Biochemist: The target is Drosophila odorant-binding protein 57d: MRSNSEFYDPCPHTNGIDEDEAEAVFRDWPAYLSLSSVNRTHKCYVICIFQYYNIVSTSGEITLEKYYDSGVIDEFAVAPKINRCRYEFRKEEDFCERMFAVFNCLRQELLMSS

The starting design is a 77-residue minibinder: MTIVEMFKEWSKANKAFLKKYNKGEDPKEEREKLVKAVVKIIKEAKETGSKEAFQYLIFAKLFTPPEVLEEAKKRAQ

Where do they meet?

Structural biologist: The binder's third helix lies against a largely hydrophobic target surface that includes F26, W29, F50, Y53 and Y67, with charged K66 and R107 alongside. Its first and fourth helices add flanking contacts. All structures and outcomes here are computed, with nothing measured in a lab.

Biochemist: Let's compare each variant with the best design so far, the template. Is K61I, in the third helix, likely to harm binding?

Structural biologist: No, it is predicted to be neutral, so the template stays. K61 hydrogen-bonds to the backbone of target F26 and rests against W29. Isoleucine instead packs against F26, which may offset the lost bond.

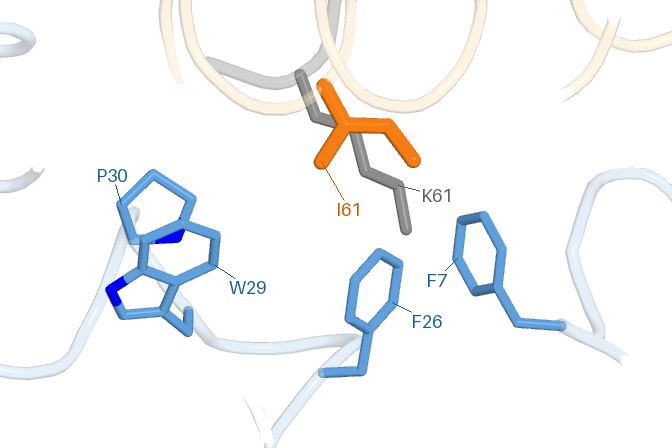
K61I near target F26, W29 and P30, with the old side chain gray, the new one orange and target residues blue. The close-ups each come from a single predicted structure, whose polar contacts are dashed; the discussion ignores those that don't recur across predictions.

Biochemist: Should F59L, in the same helix, be considered a downgrade?

Structural biologist: No, a predicted upgrade, and it becomes the template. Leucine keeps phenylalanine's partners, target Y67 and I73. Binder L57 now reaches target F26, and binder K61 bonds to the backbone of target W29, though some packing elsewhere goes. The smaller side chain may let the helix settle better.

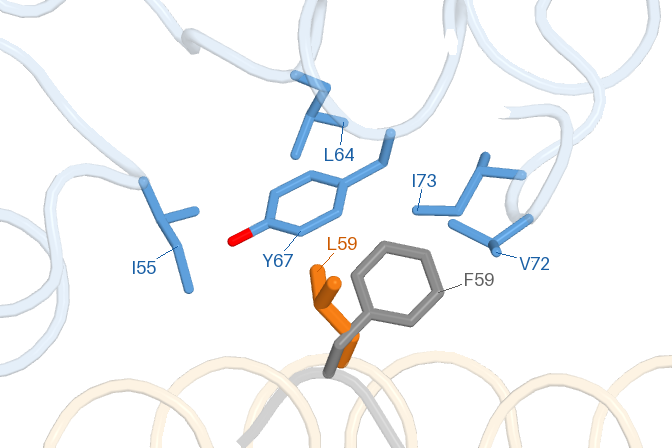
F59L among target I55, Y67 and I73.

Biochemist: What does L62F do to binding?

Structural biologist: It weakens predicted binding. Late in the third helix, L62 touches target W29 and F103. Phenylalanine adds target F50, L106 and R107, but binder L57 loses target F26, and binder I58 and K61 lose interactions with target W29. The ring seems to gain contacts at its neighbors' expense.

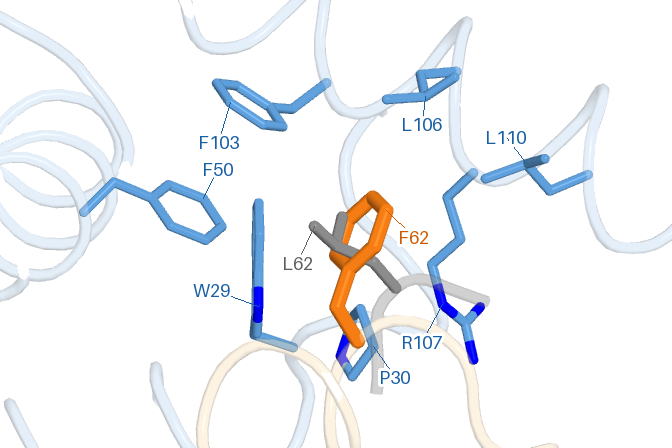
L62F among target W29, F50, F103 and R107.

Biochemist: How does G49L change affinity?

Structural biologist: Predicted affinity is about the same, so glycine stays. This loop position only grazes target N4 and F7, and leucine merely brushes S3 and N4. There is probably little here for a hydrophobic side chain to cover.

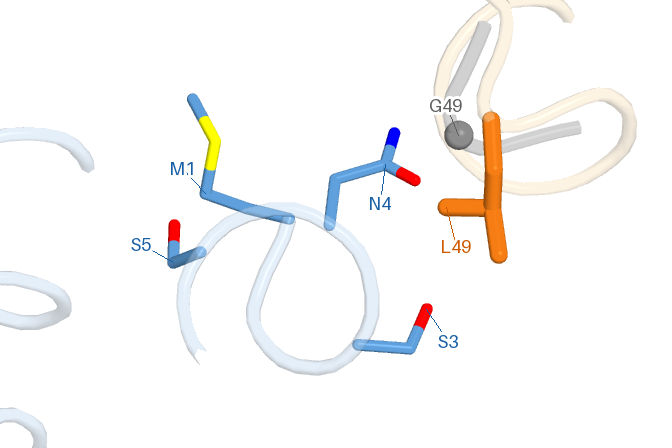
G49L near target S3 and N4.

Biochemist: Is L57G likely to be harmful?

Structural biologist: Yes, the predicted loss is large. L57 leans on target F26, while glycine makes no lasting contact, and binder K61 loses its bond to target W29. Glycine's flexibility may also destabilize the third helix.

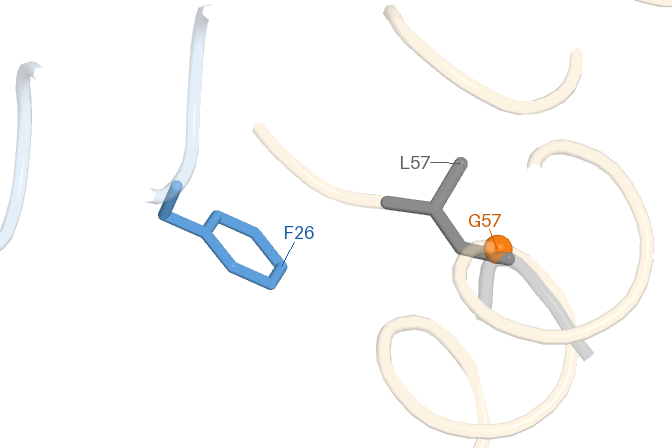
L57G beside target F26.

Biochemist: Would P66D, at the start of the fourth helix, be a step down?

Structural biologist: No, a large predicted step up, and it joins the template. Proline sits against target Y32 and L111. Aspartate contacts target A31 and Y32, hydrogen-bonds to the Y32 backbone and forms a salt bridge with R107. Binder L18 and N22 also engage target L111. Matching the arginine's positive charge plausibly drives the gain.

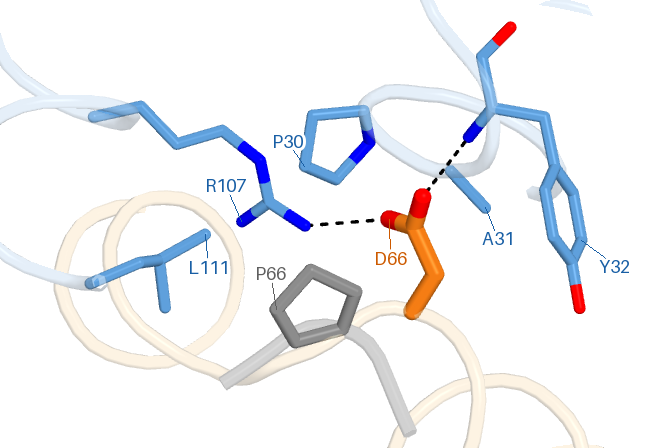
P66D with target A31, Y32, R107 and L111.

Biochemist: What does I58V do?

Structural biologist: It greatly weakens predicted binding. In the middle of the third helix, both residues touch target F26, W29, F50, Y53 and I55. Valine is a carbon smaller and may underfill this pocket, though its unchanged partners cannot establish that. Some contacts elsewhere go, including binder N22's bond to the backbone of target L111.

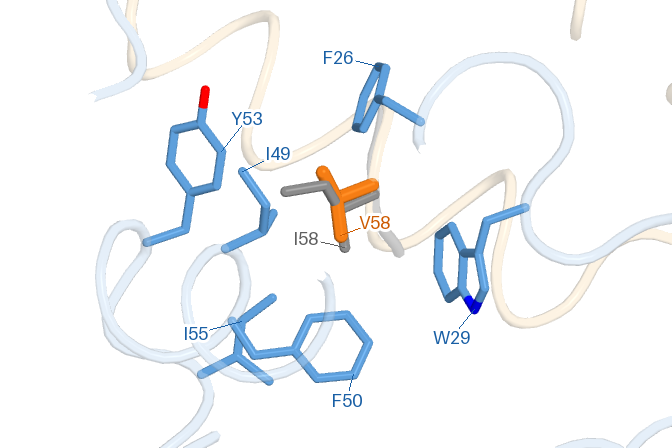
I58V among target F26, W29, F50, Y53 and I55.

Biochemist: How does K61L affect affinity?

Structural biologist: It is expected to lower it. In this template, K61 bonds to the backbone of target F26, R27 and W29. Leucine still touches W29, but its side chain cannot donate hydrogen bonds, and binder F54, L57 and I58 all lose target F26. Lysine's network was sparser when isoleucine replaced it, which may explain why that mutation was tolerated.

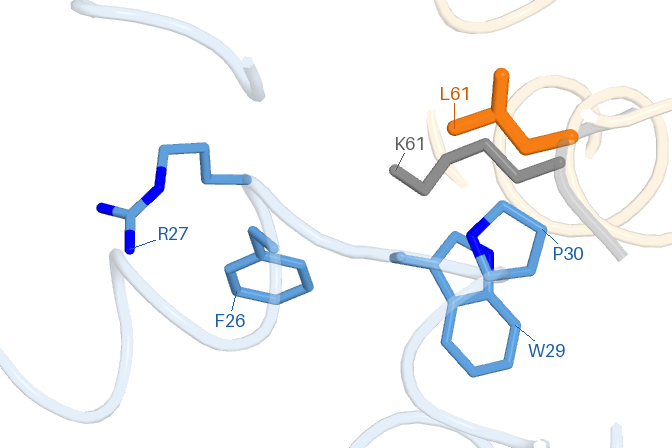
K61L beside target F26, R27, W29 and P30.

Biochemist: Is F63Y, at the end of the third helix, likely to hurt?

Structural biologist: Yes, modelled binding is weaker. F63 contacts target L106 and L110, whereas tyrosine keeps only L110, and binder L18 and N22 let go of target L111. The added hydroxyl may sit poorly among these leucines.

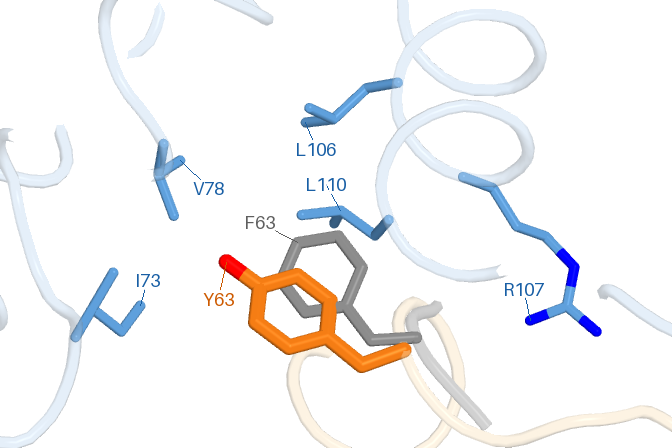
F63Y near target L106, R107 and L110.

Biochemist: Does the Y56M variant count as a downgrade?

Structural biologist: Yes, a predicted downgrade. Either residue reaches from the third helix to target Y67. New hydrogen bonds appear elsewhere, but binder F54 and L57 lose target F26. Tyrosine's rigid ring may position the helix better.

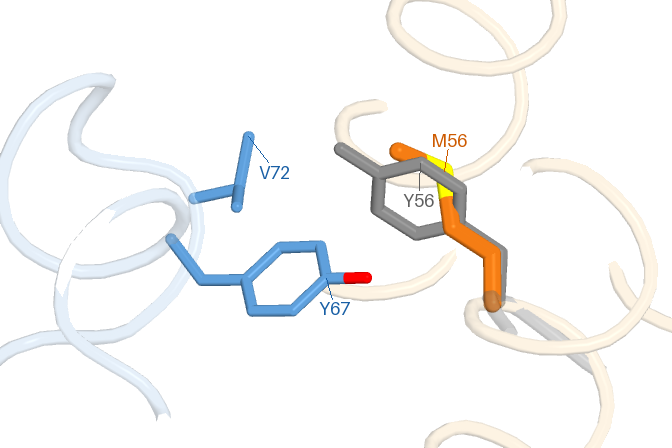
Y56M beside target Y67 and V72.

Biochemist: What happens to binding with F54L?

Structural biologist: It is predicted to weaken. Early in the third helix, F54 spans target F26 and Y53. Leucine keeps Y53 but trades F26 for target F7. A flat ring may suit these aromatic neighbors better.

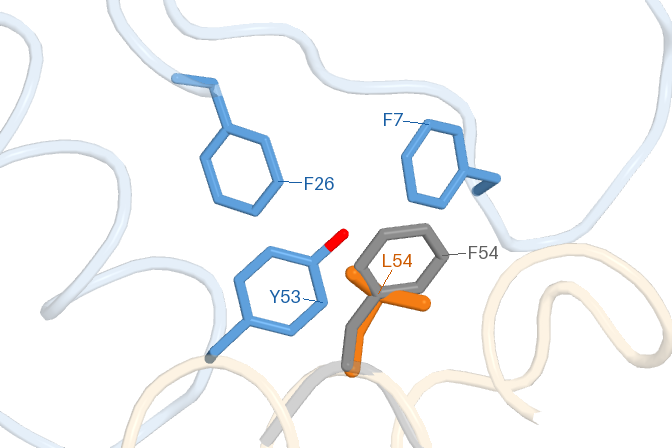
F54L among target F7, F26 and Y53.

Biochemist: And how does F54H change affinity?

Structural biologist: Computed affinity falls. Histidine retains only target Y53, and binder K61 and D66 lose bonds to the backbone of target R27 and Y32, respectively. Together with leucine, this suggests the position prefers a side chain that is both aromatic and hydrophobic.

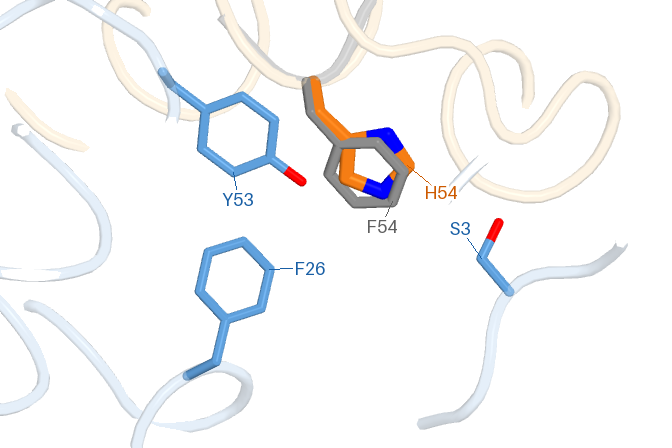
F54H near target F26 and Y53.

Biochemist: Is K73R, in the fourth helix, likely to do harm?

Structural biologist: No, the prediction is neutral, and lysine stays. Both lie against target R27. Arginine adds a bond to its backbone, but binder D66 and E70 lose contact with target Y32, so the effects may cancel.

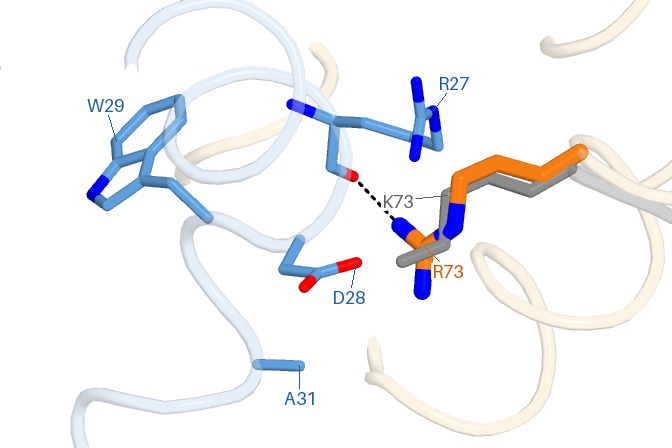
K73R beside target R27 and D28.

Biochemist: Should L18F, in the first helix, rank below the template?

Structural biologist: Yes, its predicted binding is weaker. L18 touches target L111, and phenylalanine reaches S114 too. However, binder N22 loses its bond to target L111, and binder D66 its bond to target Y32. The extra bulk may shift this edge of the interface.

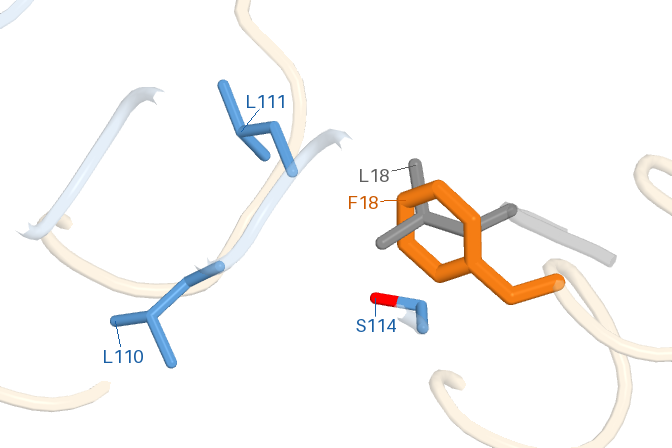
L18F near target L110, L111 and S114.

Biochemist: What does L18M do there?

Structural biologist: It weakens modelled binding. Methionine only skims target L111, and the bond from binder N22 again disappears. Leucine's compact, branched shape seems to fit better than either replacement.

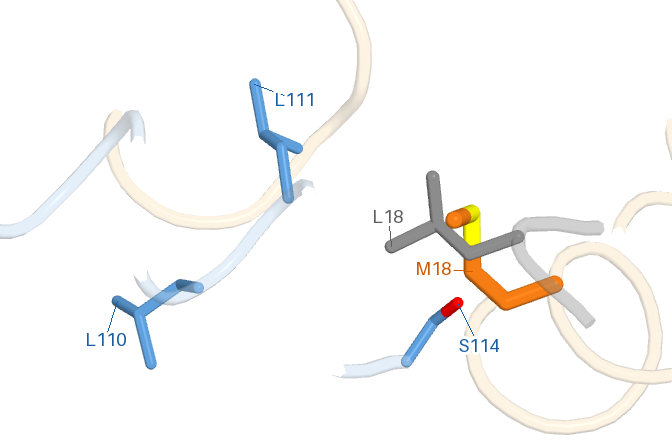
L18M near target L110, L111 and S114.

Biochemist: How does F63M change affinity?

Structural biologist: It is predicted to raise it, and this variant becomes the template. Methionine keeps target L110 and loses L106, just as tyrosine does, so the contacts don't explain the gain. A flexible, nonpolar chain may simply be easier to accommodate than either ring.

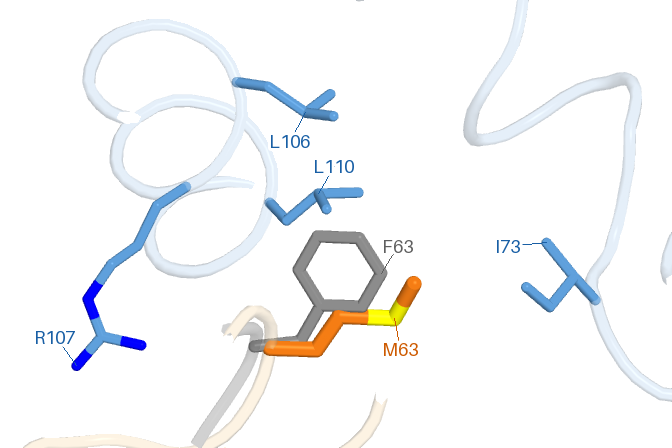
F63M among target I73, L106, R107 and L110.

Biochemist: Which design is best overall?

Structural biologist: The one carrying F59L, P66D and F63M, which ranks far above the start and has a confidently predicted interface: MTIVEMFKEWSKANKAFLKKYNKGEDPKEEREKLVKAVVKIIKEAKETGSKEAFQYLILAKLMTPDEVLEEAKKRAQ

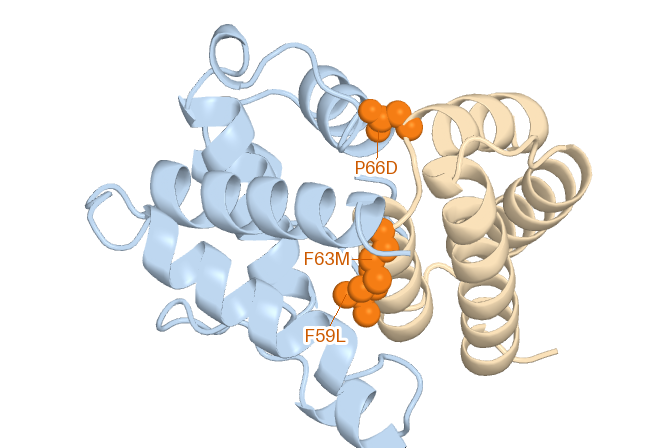
The final complex, with the target pale blue, the binder pale orange and mutated side chains L59, M63 and D66 as orange spheres.

Biochemist: So what does this target want from a binder?

Structural biologist: The predictions favor a closely fitted hydrophobic third helix. That means isoleucine at binder position 58 in the target's aromatic pocket, leucines at 57, 59 and 62, phenylalanine at 54, tyrosine at 56 and methionine at 63. Around that core, they favor lysine at 61 to bond with the target's backbone, aspartate at 66 to pair with target R107, and leucine at 18 against target L111. The mutations at 49 and 73 make little difference.

They disfavor trimming 57 or 58, adding a ring at 18 or 62, using methionine at 18 or 56, putting leucine or histidine at 54, adding a hydroxyl at 63, and removing lysine at 61 once its hydrogen-bond network has formed.